Side-chain swaps in an antibody Fv against 7-alpha-hydroxysteroid dehydrogenase

The target is 7-alpha-hydroxysteroid dehydrogenase from Klebsiella pneumoniae.

Target sequence: MNNSAKIALVTGGSRGLGRATVEALAQRGVNVVLTYKTCLAEANEVVTRVEALGARAIALPFSAGRNRHL

Starting Fv, numbered sequentially along each chain: VH: EVQLVESGGGLVKPGGSLRLSCAASGFTVSDNASNWVRQAPGKGLEWVGRIRGGPNGAPTDYAAPVKGRFTISRDDSKNTLYLQMNSLKSEDTAVYYCTTVELDLETGGLPFYWGQGTLVTVSS VL: QSVLTQPPSVSGAPGQRVTISCTGSSSNIGALRNVYWYQQLPGTAPKLIIYGNSLRASGVPDRFSASKSGPSASLAITGLQAEDEADYYCQSYGPDGNNVIVFGTGTKVTVL

Computed backbone of the complex, before any changes:
Amino acid sequence: MNNSAKIALVTGGSRGLGRATVEALAQRGVNVVLTYKTCLAEANEVVTRVEALGARAIALPFSAGRNRHL
Amino acid sequence: EVQLVESGGGLVKPGGSLRLSCAASGFTVSDNASNWVRQAPGKGLEWVGRIRGGPNGAPTDYAAPVKGRFTISRDDSKNTLYLQMNSLKSEDTAVYYCTTVELDLETGGLPFYWGQGTLVTVSS
Amino acid sequence: QSVLTQPPSVSGAPGQRVTISCTGSSSNIGALRNVYWYQQLPGTAPKLIIYGNSLRASGVPDRFSASKSGPSASLAITGLQAEDEADYYCQSYGPDGNNVIVFGTGTKVTVL
Repeated sequence: MNNSAKIALVTGGSRGLGRATVEALAQRGVNVVLTYKTCLAEANEVVTRVEALGARAIALPFSAGRNRHL
Repeated sequence: EVQLVESGGGLVKPGGSLRLSCAASGFTVSDNASNWVRQAPGKGLEWVGRIRGGPNGAPTDYAAPVKGRFTISRDDSKNTLYLQMNSLKSEDTAVYYCTTVELDLETGGLPFYWGQGTLVTVSS
Repeated sequence: QSVLTQPPSVSGAPGQRVTISCTGSSSNIGALRNVYWYQQLPGTAPKLIIYGNSLRASGVPDRFSASKSGPSASLAITGLQAEDEADYYCQSYGPDGNNVIVFGTGTKVTVL
């Protein structure tokens, strides 16, 4: 019915193909949750781009290698 | 060189109408979301509304005080934004700015552009 | 309509550090929304200085820095110079599906 609340999850959305996907979704008005591994500044730049397009984004850290030292 | 130039401001009586223009050069307005922001004399910044990027019929959003009275539109052939203001009130008196973020997918830059503003005075 | 709260004014001598707080709520800054900062020199349009919570816009000196914690954000100016005398606004987004833009109340920075 109402698609204004659509949310997409994009893993690795702060760079490369993931970033391009996030920006394409934002252009269409889709809100995005994106993940990043290490660079918060890169992720916040992508969130800024999504917000500038009039959509919402949240950047969350992805802890793929949590405590892999052993 | 990127520019945003607002025009169409002036003196209008309460209940009247006015149409503001924001002519853009140096980038394509339809690729980006654009906002109108106003500033009453001696006061702070207040968001008025937004038109999203994309083809004709792009979604618009409005602040509560102007919803139903103001309409944002875009003419892509002129690379120009408009703000139609109807049923004007004294509290609508402000300098009106248009502002746009240019998305540069190739370089990753994120320039934010503001016009110099146009004054709207609503006075009996 | 939501507003972000800033002190009305701050002042400092040349070379000093000043900070400007921007206090929101759980429905805007505290809902993981990014914070932007604008400088408005007297008689001019606002100019973006910080985006993405802490990223400096092009051409902005590194004596400008910003951070965000919970529902609050802060702009710091170190090495204060006369040219920094301006009004400063924070900006974020509300929780509504319309992505309502919310500005701070504004802070006048005076250089003594």

All structures and binding effects described here are computed predictions, not measurements.

The first candidate combines heavy D104Q, light P95W and light N99L. Heavy D104 grazes target R49, light P95 has no steady contact, and light N99 hydrogen-bonds to the backbone of target G54 and A55. Predicted binding is weaker, so the starting design remains the baseline. No reliable pose emerges to show which swap is responsible.

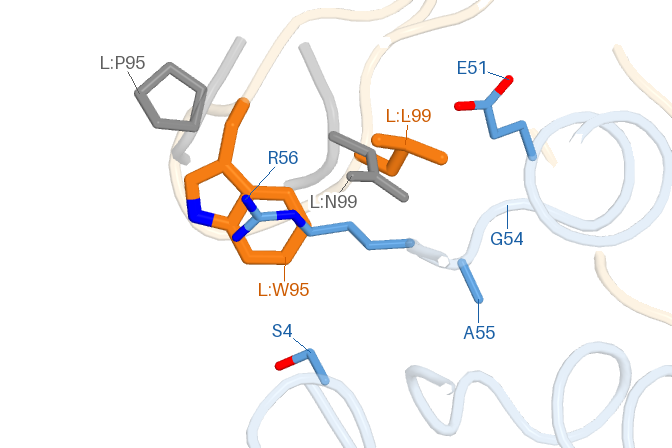
Light N99L and P95W near target E51, G54, A55 and R56, with old side chains gray, new ones orange and target residues blue. In every panel, a dashed line is a polar contact in that particular model; the text counts only contacts that most of the models share.

Heavy L103Q, light L32Y and light N34R replace residues that rest against target R49 and L53, target I58, and target E51, respectively. Predicted affinity falls. The Fv cannot be placed with confidence, although trading two leucines for more polar side chains may cost nonpolar packing.

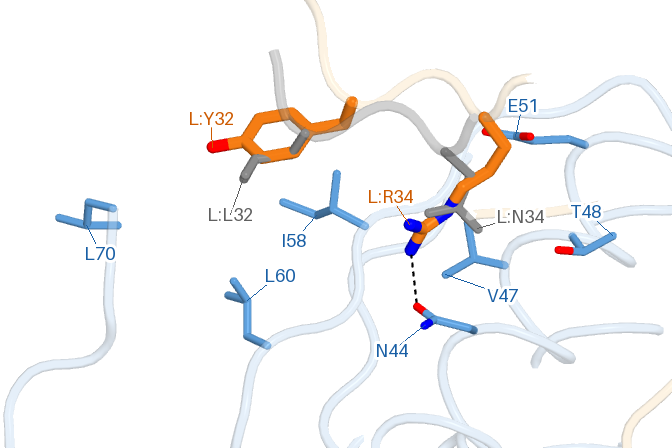
Light N34R and L32Y with target N44, V47, E51 and I58.

Heavy L105S alters a residue that brushes target E23, and the accompanying light N34K alters one lying against target E51. Predicted binding is about the same, and neither swap is kept. The lysine hydrogen-bonds to target N44, packs against V47 and E51, and bonds to E51 through its backbone. The pose shifts, gaining contacts at target Q27 and G54 while shedding others at A41, T48 and I58, so the changes may cancel.

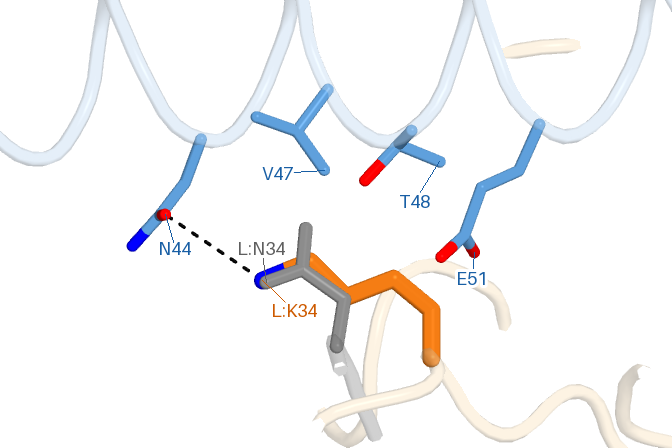
Light N34K with target N44, V47, T48 and E51.

The next candidate carries heavy V101G, light Y93D and light D96G. Heavy V101 sits against target A52 and light Y93 against target E51, while light D96 skims target R56. Predicted affinity drops, and the pose is uncertain. Glycine offers no side chain for packing, and aspartate could repel target E51, but neither effect is isolated.

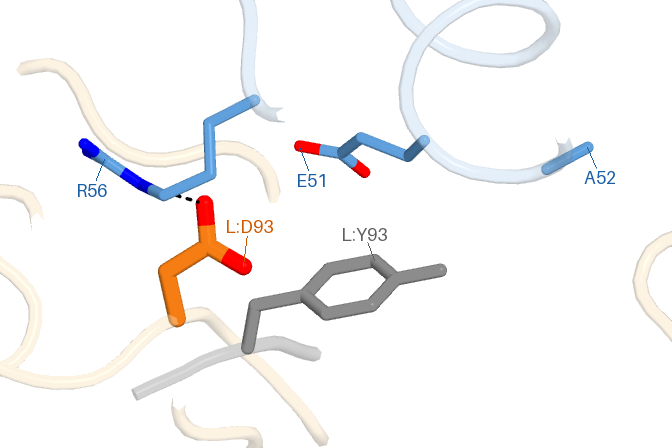
Light Y93D with target E51, A52 and R56.

Heavy N32E, A33M and G109N come together. Heavy N32 has no lasting contact, heavy A33 packs against target L53, and heavy G109 just reaches target R49. The result is weaker predicted binding, without a dependable structure. Methionine may be too large for the space that alanine occupies.

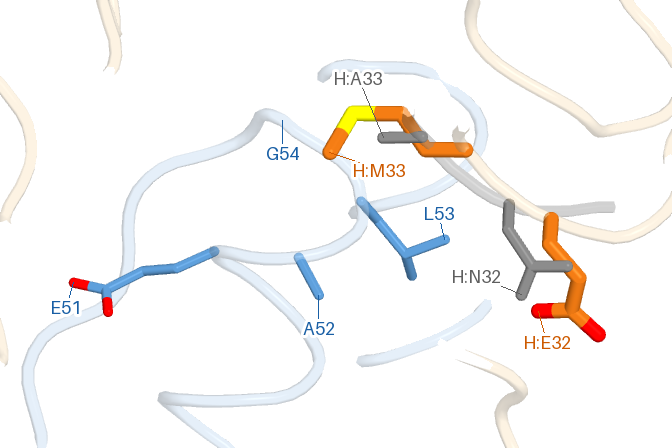
Heavy A33M and N32E with target E51, A52, L53 and G54.

Heavy A33L, light L32F and light Y93K change residues that touch target L53, I58 and E51, respectively. Predicted affinity again falls, and the new contacts cannot be assigned. A second loss involving a larger residue at heavy 33 fits the idea of limited room, though either light-chain swap could also contribute.

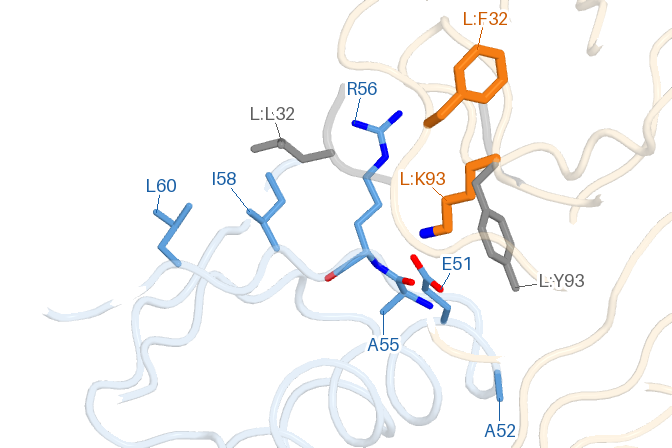
Light Y93K and L32F, laid onto the baseline pose, with target E51, R56 and I58.

Heavy G109E is joined by light R33H and G97K. Heavy G109 grazes target R49, light R33 lies against target R56 despite their like charges, and light G97 has no steady partner. Binding is predicted to be weaker, and no trustworthy pose explains why. Removing the apparent charge conflict brings no net benefit in this combination.

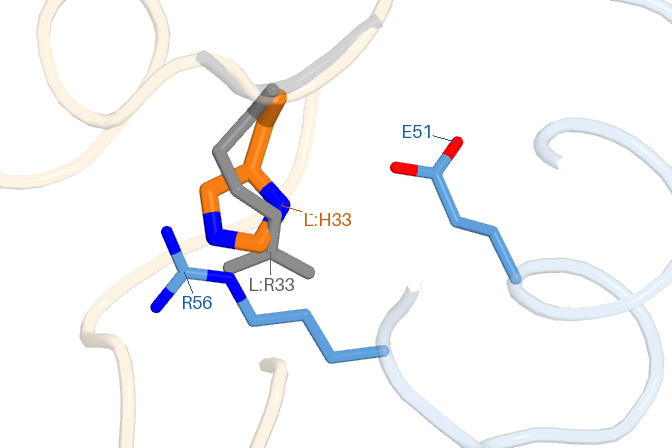
Light R33H with target E51 and R56.

Heavy G53Q and N56A both lie in CDR-H2, where the glycine only brushes target Q27 and the asparagine makes no consistent contact. Predicted affinity rises sharply, and this candidate becomes the baseline. Heavy Q53 hydrogen-bonds to the backbone of target A26 and Q27 and packs against target Q27 and L53. Heavy A56 forms a backbone-to-backbone hydrogen bond with target Q27, and heavy R52 adds packing against target L53. Backbone groups near a helix end often lack partners, and glutamine appears long enough to reach them, while alanine may let the loop settle closer. The two swaps share the credit.

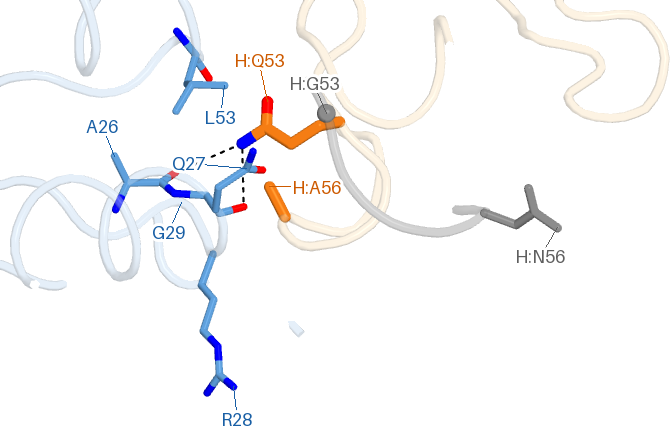
Heavy G53Q and N56A with target A26, Q27, R28 and L53.

Heavy N32E, light N34R and light A57P are added to this baseline. Heavy N32 and light A57 lack steady contacts, whereas light N34 now hydrogen-bonds with target N44, T48 and E51 and packs against V47 and E51. Predicted binding is stronger, and all three swaps are carried forward. Heavy E32 forms a salt bridge with target R49, light R34 engages target N44, V47 and E51, and light P57 has no stable partner. Heavy R52 and Q53 gain hydrogen bonds to the backbone of target L53, and heavy P55 meets target Q27, although some packing at target L53 and G54 is lost. The new charge pair is a plausible contributor, but it is not tested alone. Heavy N32E and light N34R both appeared in earlier losing candidates, so a failed combination need not rule out its members.

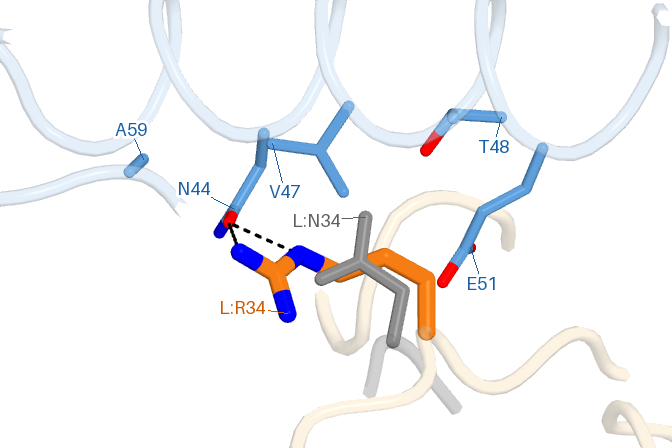
Light N34R with target N44, V47, T48 and E51.

Heavy R52K and light N99D change two residues that hydrogen-bond to the target backbone, the arginine at L53 and G54 and the asparagine at E51 and A55. Predicted affinity falls steeply. The lysine still rests against target G54 but makes none of the arginine's bonds, and the aspartate loses steady contact. Heavy P55 and A56 also release target Q27. Lysine keeps the charge but lacks arginine's broad array of hydrogen-bond donors, which may be what holds this loop in place.

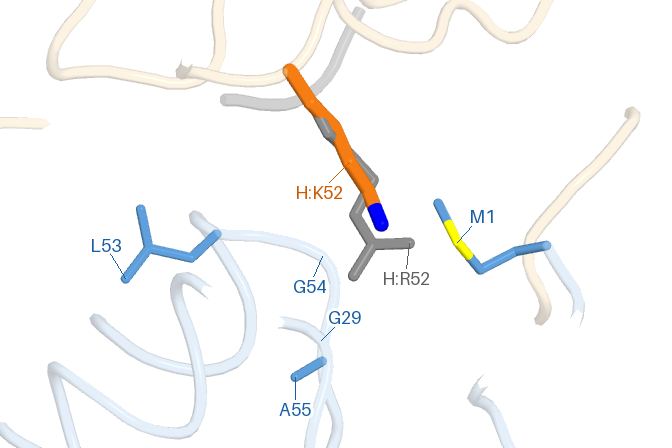
Heavy R52K with target G29, L53, G54 and A55.

In the candidate with heavy P55A and E102I, the original proline packs against target Q27 and the glutamate skims target R49. Predicted binding weakens. Both replacements keep those contacts, and only the packing of light R34 against target N44 disappears, so the contacts do not readily explain the result.

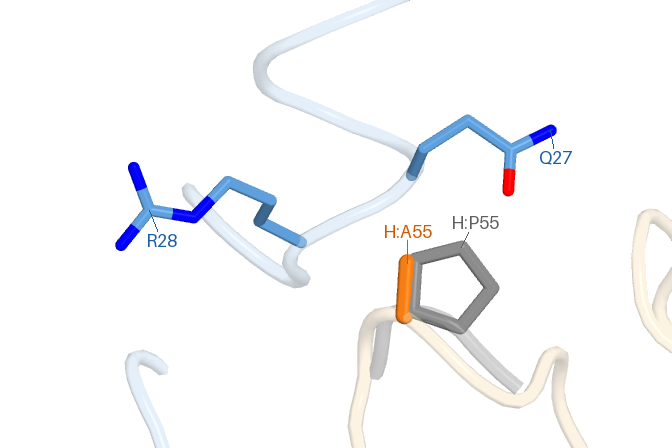
Heavy P55A with target Q27 and R28.

Light Y93L and N99D replace the tyrosine lying against target E51 and the asparagine bonded to the backbone of target E51 and A55. Predicted affinity is essentially unchanged, and the baseline stays. Leucine preserves the packing against target E51, while aspartate again disengages. The aromatic ring and the asparagine's bonds thus seem dispensable here, which points to heavy R52K as the main cause of the earlier steep fall.

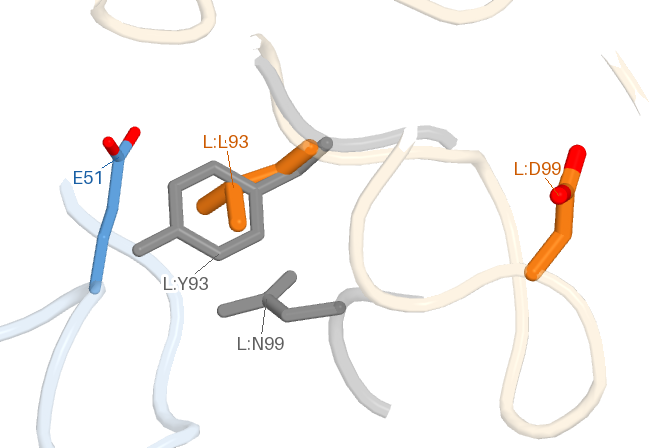
Light N99D and Y93L beside target E51, with the baseline laid onto the candidate's pose.

Heavy R52K and light N99D, at the two backbone-bonding positions, are next combined with light P95N, at a position without steady contact. Much weaker predicted binding follows. Light N95 only grazes target R56, the backbone bonds from heavy 52 and light 99 vanish, and CDR-H2 loses contacts with target A26 and Q27. The pattern again suggests that the arginine supports its neighbors in the loop.

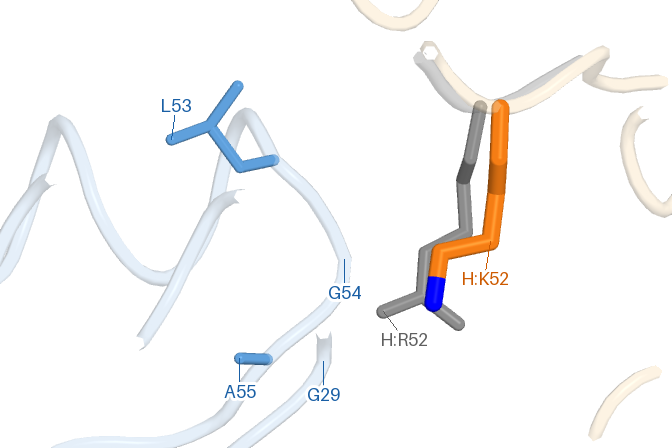
Heavy R52K beside target G29 and the stretch from L53 to A55.

Another candidate pairs heavy R52K with heavy G109N. The arginine bonds to the backbone of target L53 and G54, and the glycine now lightly touches target E45. Predicted affinity falls by a wide margin, and no credible pose is found. Heavy R52K is common to these three large losses, although heavy G109N may add to this one.

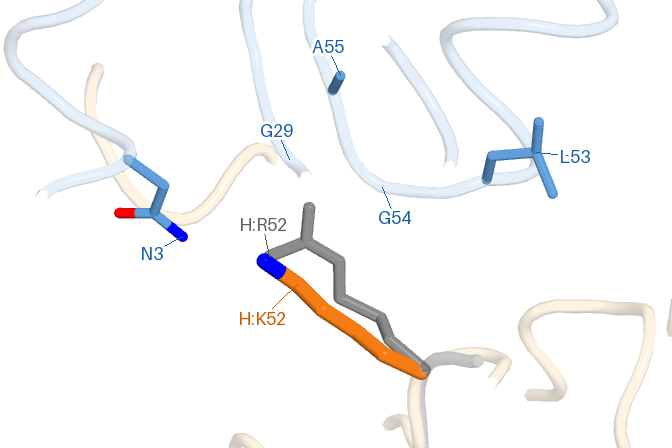
Heavy R52K with target N3, G29, L53, G54 and A55.

Heavy L110I changes a residue packed against target T48 and R49, while light G52L changes one whose backbone hydrogen-bonds to target N44. Together they make predicted binding far weaker. The structure is too uncertain to give contacts. Isoleucine branches closer to the backbone and may fit the target helix poorly, or leucine may crowd a site that suits glycine.

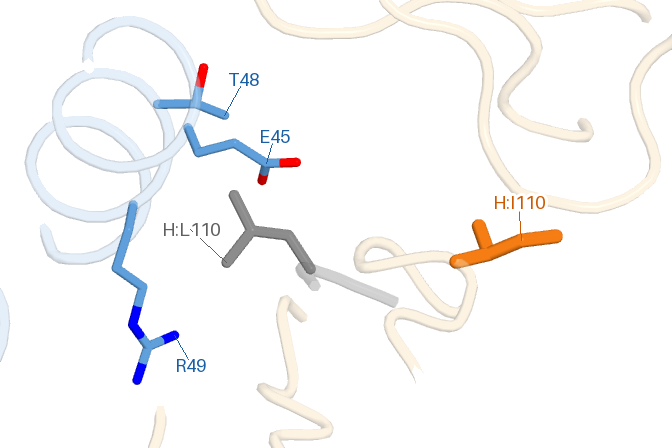
Heavy L110I, laid onto the baseline pose, with target E45, T48 and R49.

Light R34G and N99S shorten residues that contact target N44, V47 and E51, and target E51, G54 and A55, respectively. Predicted affinity holds roughly level, and the swaps are not adopted. Glycine retains the backbone hydrogen bond to target E51, while serine only brushes target G54, A55 and R56. Heavy F112 gains packing against target T48 and light Y36 a hydrogen bond to target E51, which may compensate for the lost side-chain contacts.

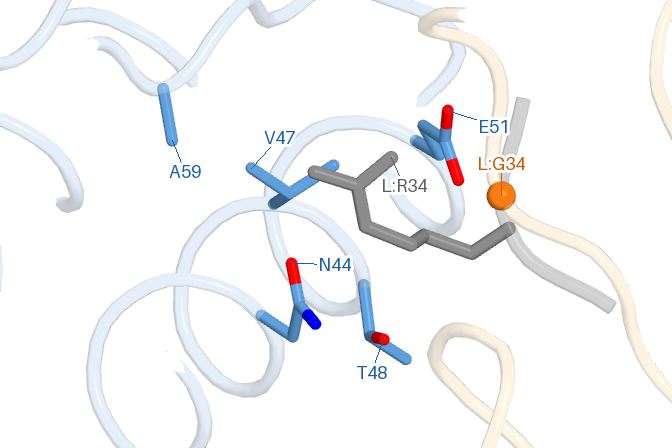
Light R34G with target N44, V47, T48 and E51.

The best design overall carries heavy N32E, G53Q and N56A with light N34R and A57P. Its predicted binding is far stronger than that of the starting Fv, and its interface is modelled with moderate confidence.

Final sequence: VH: EVQLVESGGGLVKPGGSLRLSCAASGFTVSDEASNWVRQAPGKGLEWVGRIRQGPAGAPTDYAAPVKGRFTISRDDSKNTLYLQMNSLKSEDTAVYYCTTVELDLETGGLPFYWGQGTLVTVSS VL: QSVLTQPPSVSGAPGQRVTISCTGSSSNIGALRRVYWYQQLPGTAPKLIIYGNSLRPSGVPDRFSASKSGPSASLAITGLQAEDEADYYCQSYGPDGNNVIVFGTGTKVTVL

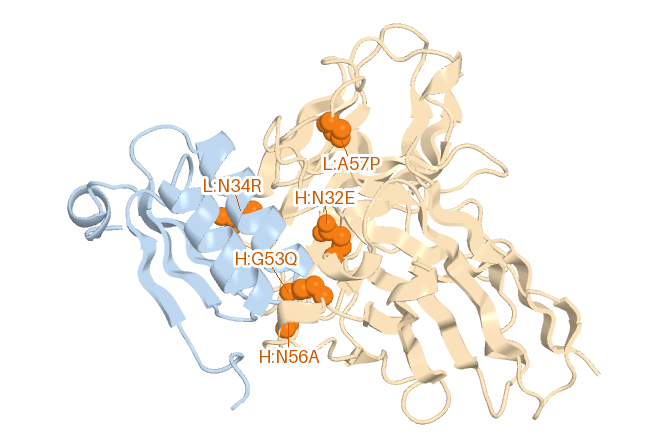
The whole final complex, with the target pale blue, the binder pale orange and side chains that differ from the start as orange spheres.

For this target, the predictions favor a binder that hydrogen-bonds to the backbone at two helix ends, around target A26 and Q27 and around target L53 and G54. Heavy CDR-H2 does this with arginine at 52 and glutamine at 53, accompanied by proline at 55 and a small alanine at 56. An acidic residue at heavy 32, facing target R49, also belongs to the favored combination. Nonpolar packing comes from heavy A33, V101, L103 and L110, and every candidate that alters one of them has weaker predicted binding, though always alongside other swaps.

Parts of the light chain appear more permissive, with position 34 accepting side chains of very different size, 93 accepting leucine, and 99 accepting aspartate or serine. The predictions argue most consistently against lysine at heavy 52. More tentatively, they disfavor bulk at heavy 33 or light 52, charge at light 93, aromatic residues at light 32, and replacement of the glycine at heavy 109.